Interviewer: The target is Protein HGH1 N-terminal domain-containing protein from Araneus ventricosus, possibly just one domain: MLSFSELSATEEGLNQIVTFQKYVPFLVKYIEESEANENALTLAHKCLINISTSQEGASAILNSKEDLILHLLNKICDTDYKFLDYCCYILSNLATFNGILKQKDFTSDETLQDKLLKCFLSSEQETRDKYKFLALYFATISGYPDRRRYVYLLV

The starting minibinder is: MSLSEEDKELAKRQEKRLKKIFAKGDRKIIFKLFKKAFGVDSDDDSEEGLEKLRKKFNKEPKEFLR

Modelled complex:
């Protein structure tokens, strides 16, 4: 796990991870397992954050047979989840590459946006920092014409 | 690359991303989103005010994620 985290932080390492597509499904499955070592979970989430910062990495994640989006949504709505801000960051990074999805763009799913918006709006002072990357998610999609309507509800 | 250098590189990528978001999106909407996330009382949505919010987002690489 340390070697993946270090590799994914560099542009050369990121390309190697993307070209070995089985690493992404492995990382996704690893974070879905609650019994995994906490240090390993931290590194796995950091790897996915770094992978999601490039178009090639985001495509590998979104085309994986493991459903990372569903996992992220389940965890983002759990305010006690230890890696909540990591999950929000991954989601915001994936949103940057709108149009990578072949059939369905998760940023256009109104039910999903309503759930995320409820989590963001219900956050109080003690949970505010946990959702800073969800603010980044909404800031990202506010640049897409068809999605600005939901962001205006925050004003 | 060390863990500290890893977090520094991630922070640099985030800085580039924030610049693109501010250039592409609605400045008032983005300011309100970040103000809500950081609990800031200031209404300064000038370029200088937005720069302060950007810097709060990327404070230090170690503190970028908990």
């Amino acid at each position: 796990m340390l070697s993946f985290s270090e590799l994914s932080a560099t542009e050369e390492g990121l390309n190697q991870i993307v070209t070995f597509q089985k690493y992404v499904p492995f990382l996704v499955k690893y974070i879905e397992e609650s019994e995994a070592n906490e240090n390993a979970l931290t590194l796995a989430h950091k790897c996915l954050i770094n992978i999601s910062t490039s178009q090639e990495g985001a495509s590998a994640i979104l085309n994986s047979k493991e459903d990372l989006i569903l996992h992220l949504l389940n965890k983002i709505c759990d305010t006690d989840y230890k890696f909540l801000d990591y999950c929000c960051y991954i989601l915001s990074n994936l949103a940057t590459f709108n149009g990578i999805l072949k059939q369905k763009d998760f940023t256009s799913d109104e039910t999903l946006q309503d759930k995320l918006l409820k989590c963001f709006l219900s956050s109080e002072q003690e949970t505010r920092d946990k959702y800073k990357f969800l603010a980044l998610y909404f800031a990202t999609i506010s640049g897409y014409p068809d999605r600005r309507r939901y962001v205006y509800l925050l004003v | 690359m060390s863990l500290s250098e890893e977090d520094k590189e991630l922070a640099k990528r985030q800085e580039k991303r924030l610049k693109k978001i501010f250039a592409k999106g609605d400045r008032k909407i983005i300011f309100k989103l970040f103000k809500k996330a950081f609990g800031v009382d200031s209404d300064d949505d000038s370029e200088e005010g937005l720069e302060k919010l950007r810097k709060k987002f990327n404070k230090e690489p170690k503190e970028f994620l908990r």

Where do they meet?

Designer: On a mostly helical target surface. The binder's first helix lies along target Ile49, Tyr89 and Asn93, its second covers a nonpolar patch around Phe120, Phe138 and Ala139, and its third helix and tail reach Lys132 and Phe133. Every structure and outcome here is computed, not measured.

Interviewer: The first trial is Phe57His, where the binder's phenylalanine packs against target Lys132, Phe133 and Leu136. Is the variant worse at binding than the starting design?

Designer: Yes, it is predicted to be worse. No reliable pose emerges; histidine may replace the packing poorly without adding a compensating interaction.

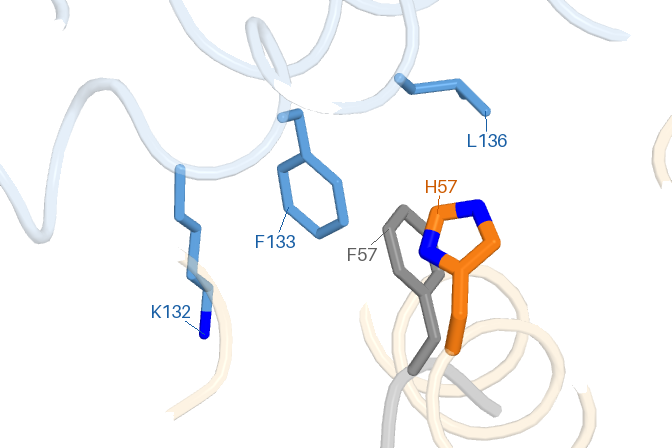
Phe57His beside target Lys132, Phe133 and Leu136, with the old side chain gray, the new one orange and target residues blue. In every panel, a dashed line is a polar contact in that particular model; only those that persist from model to model count as bonds in the text.

Interviewer: Binder Glu63, in the tail, grazes target Lys132. What would you expect Glu63Asp to do to binding?

Designer: Probably nothing. Aspartate keeps the charge and the same marginal contact.

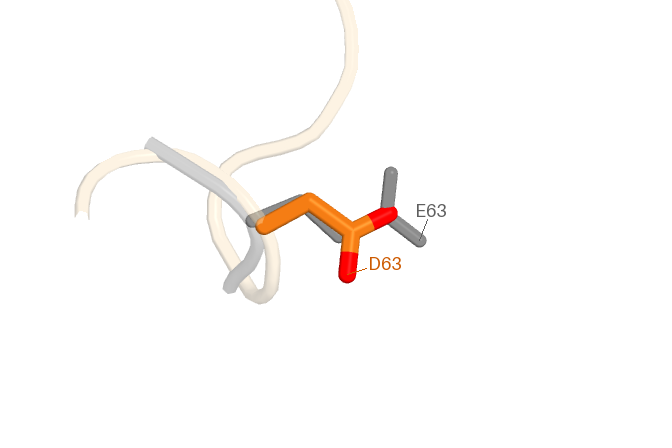
Glu63Asp, with no target residue close enough to draw.

Interviewer: Asp7Val comes with Ile29Phe. Asp7 forms a salt bridge with target Lys46, and Ile29 rests on target Val151 and Tyr152. Does the pair improve or worsen binding?

Designer: Neither; the prediction looks neutral. The bridge goes, and Phe29 packs against target Ser142 and Val151. Either both changes are tolerated or they cancel.

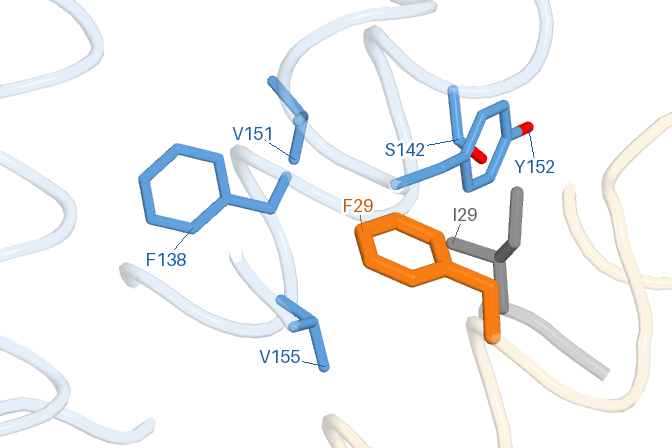
Ile29Phe near target Ser142, Val151 and Tyr152.

Interviewer: Asn58, in the binder's third helix, has no lasting target contact. Weaker or stronger with Asn58Tyr?

Designer: Stronger, in the prediction, so this becomes the running best. Tyr58 has no lasting contact here either, though binder Leu65 gains one with target Tyr89. The contacts don't readily explain the improvement.

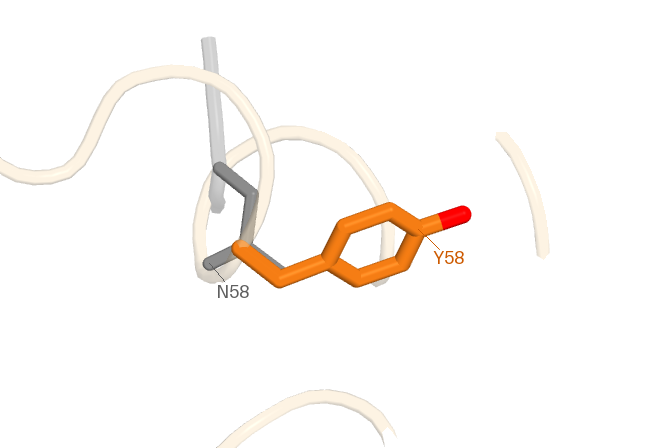
Asn58Tyr, with no target residue close enough to draw.

Interviewer: Next are Leu33Arg and Gly39Glu. Leu33 sits against target Phe120, Phe138 and Ala139, while Gly39 brushes target Gln125 and Arg128. Is this worse than the running best?

Designer: Yes, predicted binding is far worse, with no dependable pose. Burying a charge in that nonpolar patch is the likely problem, though Glu39 may contribute.

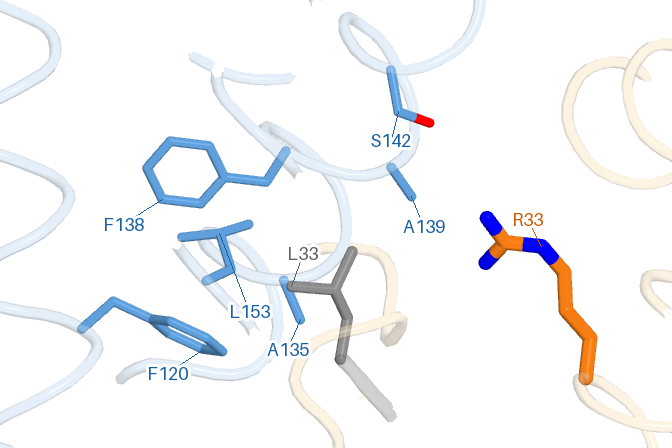
Leu33Arg overlaid on the earlier pose, near target Phe120, Phe138 and Ala139.

Interviewer: What do you expect from Leu3Val with Ile29His? Leu3 skims target Leu43, and Ile29 now holds no persistent target contact.

Designer: Probably much weaker binding. The pose becomes uncertain. Polar histidine may suit the nearby nonpolar surface badly, or valine may unsettle the first helix; the trial cannot separate them.

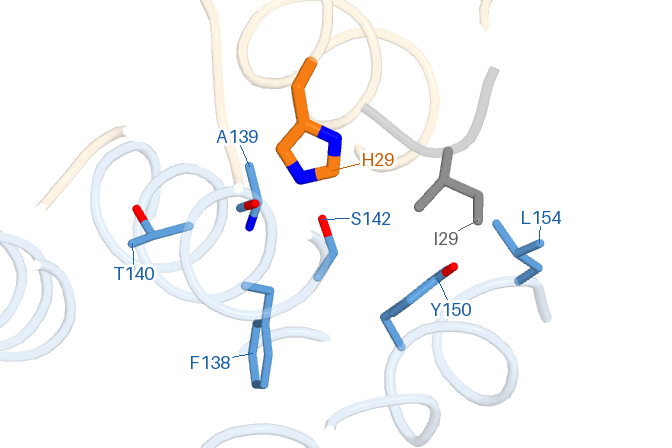
Ile29His overlaid on the earlier pose, near target Phe138, Ala139 and Leu154.

Interviewer: Ala37, on the second helix, touches target Lys132. Does Ala37Lys improve or worsen binding?

Designer: It is predicted to worsen it, leaving no trustworthy pose. A long, positive side chain may be crowded and repelled near target Lys132 and Arg128.

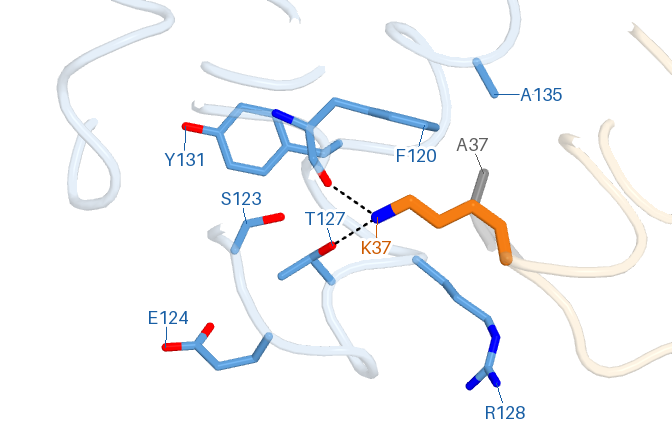
Ala37Lys near target Phe120, Arg128 and Tyr131.

Interviewer: Binder Phe34 packs against target Ala135 and Leu136. Weaker or stronger with Phe34Met?

Designer: Neither, as modelled. Methionine makes no consistent target contact, and small gains and losses appear elsewhere, so the ring seems dispensable. Phe34 stays in the running best.

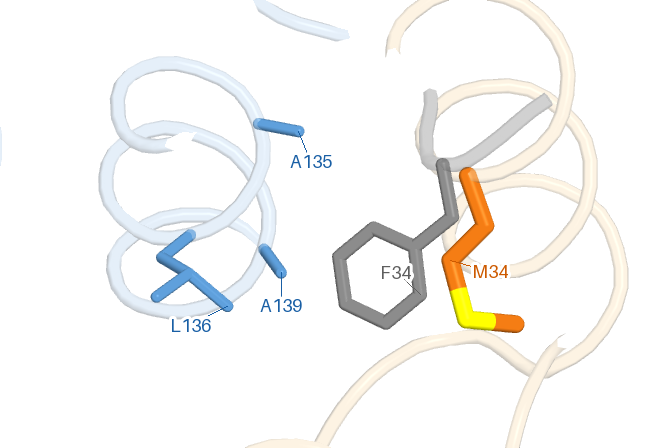
Phe34Met beside target Ala135, Leu136 and Ala139.

Interviewer: Now Gly39Trp with Leu65Tyr. Gly39 lies just within reach of target Gln125 and Arg128, and Leu65 leans on target Tyr86 and Tyr89. Is the variant worse?

Designer: Yes, worse in the prediction, and it finds no convincing pose. Either larger side chain could crowd the interface, and the loop may need glycine's flexibility.

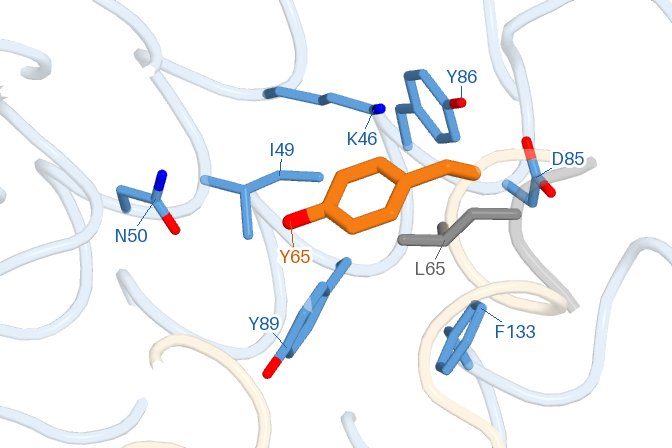
Leu65Tyr near target Tyr86, Tyr89 and Phe133.

Interviewer: Leu10 touches target Ile49, and Ile21 touches target Ala139 and Thr140. What should Leu10Glu with Ile21Ser do to binding?

Designer: Probably nothing to its strength. However, both polar replacements lose their contacts and the binder takes a different pose, so this says little about whether the original pose needs them.

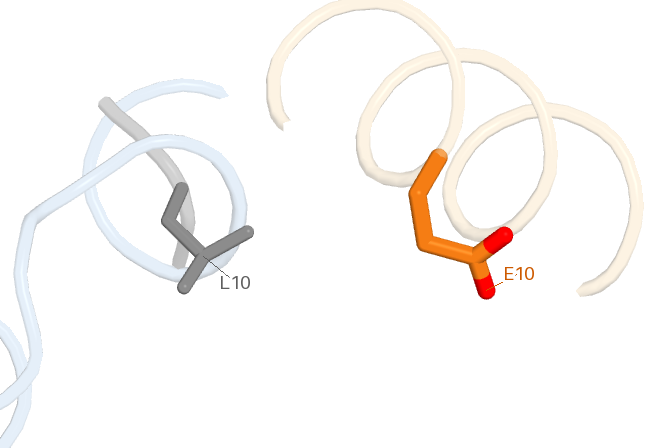
Leu10Glu, with the old binder overlaid on the new pose and no target residue close enough to draw.

Interviewer: Arg13Phe comes with Arg54Ala. Arg13 hydrogen-bonds to target Asn50 and Thr53, while Arg54 has no stable target contact. Do they improve or worsen binding?

Designer: They improve predicted binding greatly, and both are carried forward. Phe13 packs against target Thr53, Asn93, Thr96 and Phe97, while Ala54 stays out of contact. Covering that surface with a ring plausibly outweighs the lost hydrogen bonds and binder Asp7's salt bridge, which also goes. This trial alone cannot divide the credit.

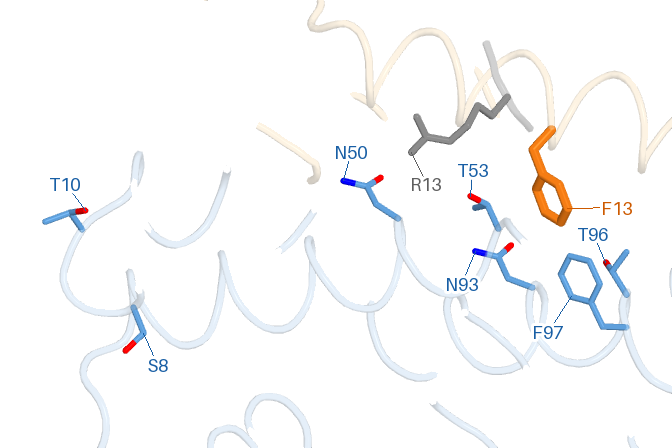
Arg13Phe among target Thr53, Asn93, Thr96 and Phe97.

Interviewer: Then Phe13Arg takes that ring away, alongside Gln14Tyr. Gln14 hydrogen-bonds to target Tyr89 and Asn93. Weaker or stronger?

Designer: Weaker, by prediction. Arg13 reaches the backbone of target Ser8 and Ala9 and keeps Thr53, but leaves Asn93, Thr96 and Phe97. Tyr14 bonds to the target's Ile49 backbone and packs against Thr53 and Tyr89. This fits a useful ring at 13, though Tyr14 could share the blame.

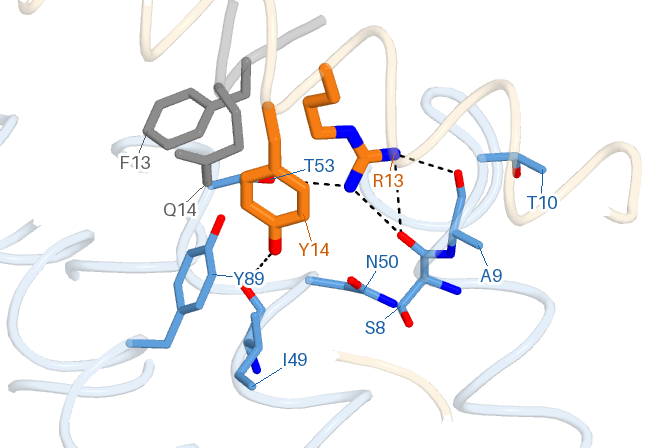
Phe13Arg and Gln14Tyr near target Ile49, Thr53 and Tyr89.

Interviewer: Next, Ile29Leu with Lys55Ile. Ile29 is back against target Val151 and Tyr152, and Lys55 makes no regular target contact. Is this worse than the running best?

Designer: No, it is predicted to be better, and both substitutions are kept. Leu29 adds target Leu154, and binder Asp26 gains a hydrogen bond to target Tyr152. Leucine's shape may fit this nonpolar edge better, although Ile55, still without contacts, could help indirectly.

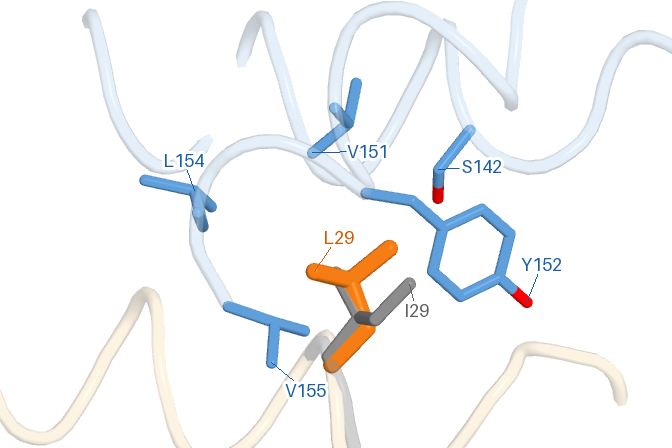
Ile29Leu beside target Val151, Tyr152 and Leu154.

Interviewer: Binder Phe57 now rests on target Lys132 and Phe133. What would you expect from Phe57Glu?

Designer: Probably no change in binding, so Phe57 stays. Glu57 forms a salt bridge with target Lys132, as does binder Glu63. Charge pairing may offset the lost packing, which histidine, in an earlier design, presumably could not do.

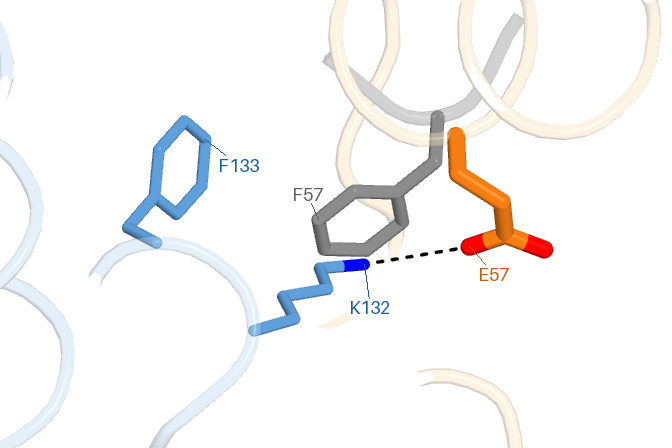
Phe57Glu beside target Lys132 and Phe133.

Interviewer: Gln14 hydrogen-bonds to target Asn93, and Lys62 has no sustained target contact. Does Gln14Asp with Lys62Val improve or worsen binding?

Designer: It worsens it in the model. Asp14 switches to target Tyr89, Val62 makes no firm contact, and binder Asp26 loses its bond to target Tyr152. Aspartate may be too short to reach Asn93, but valine's effect isn't separable.

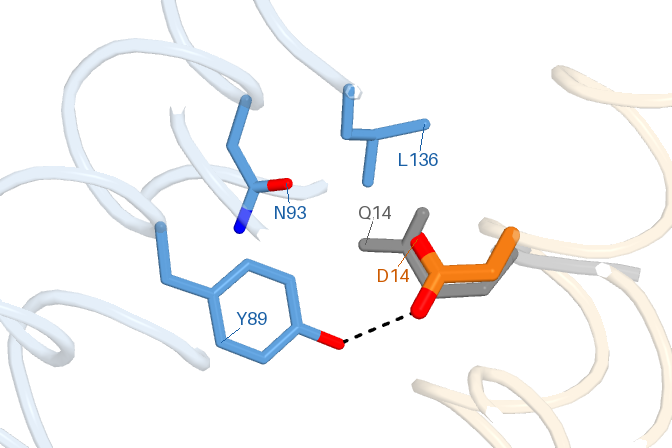
Gln14Asp near target Tyr89, Asn93 and Leu136.

Interviewer: Now Arg17Tyr with Phe57Asn. Arg17 hydrogen-bonds to target Asn93, Thr140 and the Ser92 backbone, and packs against Thr96 and Leu136. Phe57 still touches target Lys132 and Phe133. Weaker or stronger?

Designer: Much weaker, as predicted, with no credible pose. Tyrosine is unlikely to reproduce arginine's fan of hydrogen bonds. Asn57 may also cost something, offering neither a ring nor a negative charge.

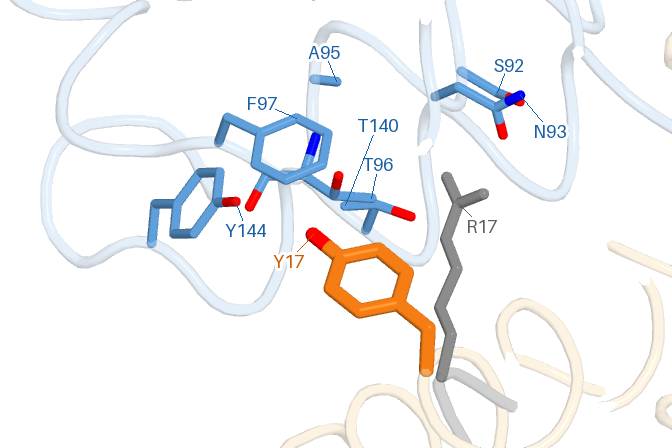
Arg17Tyr overlaid on the earlier pose, near target Ser92, Asn93 and Thr140.

Interviewer: Gln14Asp returns, again replacing the Asn93 partner, now with Leu33Ile. Leu33 nestles among target Phe120, Phe138, Ala139, Val151 and Leu154. Is the variant worse?

Designer: Yes, far worse in the prediction. The pose shifts, Asp14 again turns to target Tyr89, and Ile33 trades target Phe138 and Ala139 for Ala135. The drop exceeds that of the other Asp14 variant, suggesting that isoleucine's branching near the backbone fits this pocket poorly.

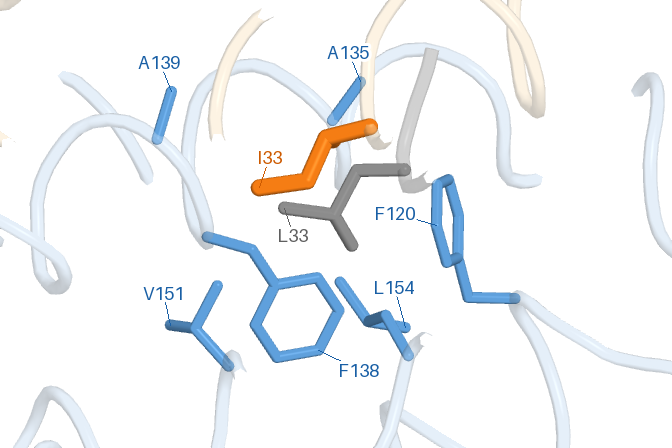
Leu33Ile among target Phe120, Ala135, Phe138 and Ala139.

Interviewer: And what do you expect from Leu33Trp, in that same pocket, with Gly39Asp, where glycine grazes target Arg128?

Designer: Probably far weaker binding. Trp33 keeps leucine's partners and adds target Ala135, and Asp39 touches target Gln125. Yet binder Leu18, Asp26 and Lys36 each lose an interaction. The bulky ring may disturb the surrounding fit, or the loop may miss its glycine.

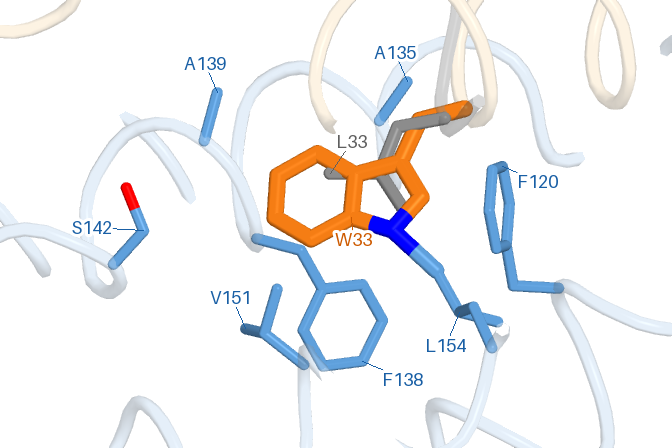
Leu33Trp among target Phe120, Phe138, Val151 and Leu154.

Interviewer: Which design is best overall?

Designer: The one carrying Arg13Phe, Ile29Leu, Arg54Ala, Lys55Ile and Asn58Tyr: MSLSEEDKELAKFQEKRLKKIFAKGDRKLIFKLFKKAFGVDSDDDSEEGLEKLAIKFYKEPKEFLR

Its predicted binding is far better than the starting design's, and its modelled interface is confident. Here Tyr58 does engage the target, packing against Lys132, Phe133 and Leu136 and bonding to the Lys132 backbone.

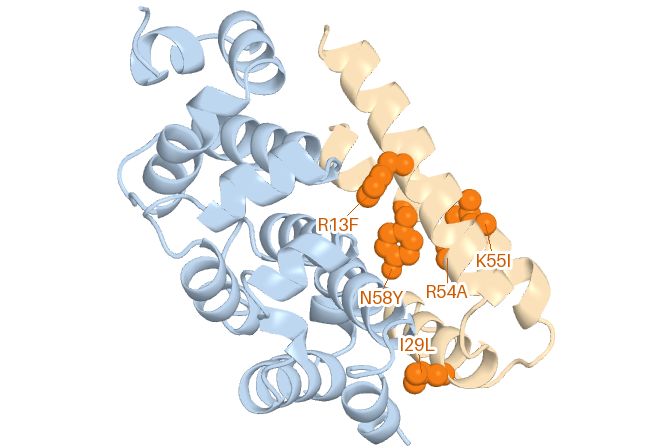
The final complex, target pale blue and binder pale orange, with changed side chains as orange spheres.

Interviewer: What does this target want from a binder?

Designer: On the first helix, the predictions favor a ring at 13 against target Thr96 and Phe97, glutamine at 14 reaching Asn93, and arginine at 17 bonding to Ser92, Asn93 and Thr140. On the second, they favor leucines at 29 and 33 for the target's nonpolar patch, and a small residue at 37. Near target Lys132 and Phe133, they favor tyrosine at 58, with phenylalanine or glutamate at 57.

They argue against lysine at 37 and histidine at 57. Charge, extra bulk or altered branching at 33, histidine at 29 and replacing Gly39 also look unfavorable, though that evidence, like the case for Phe13, Gln14, Arg17 and Leu29, comes from paired substitutions.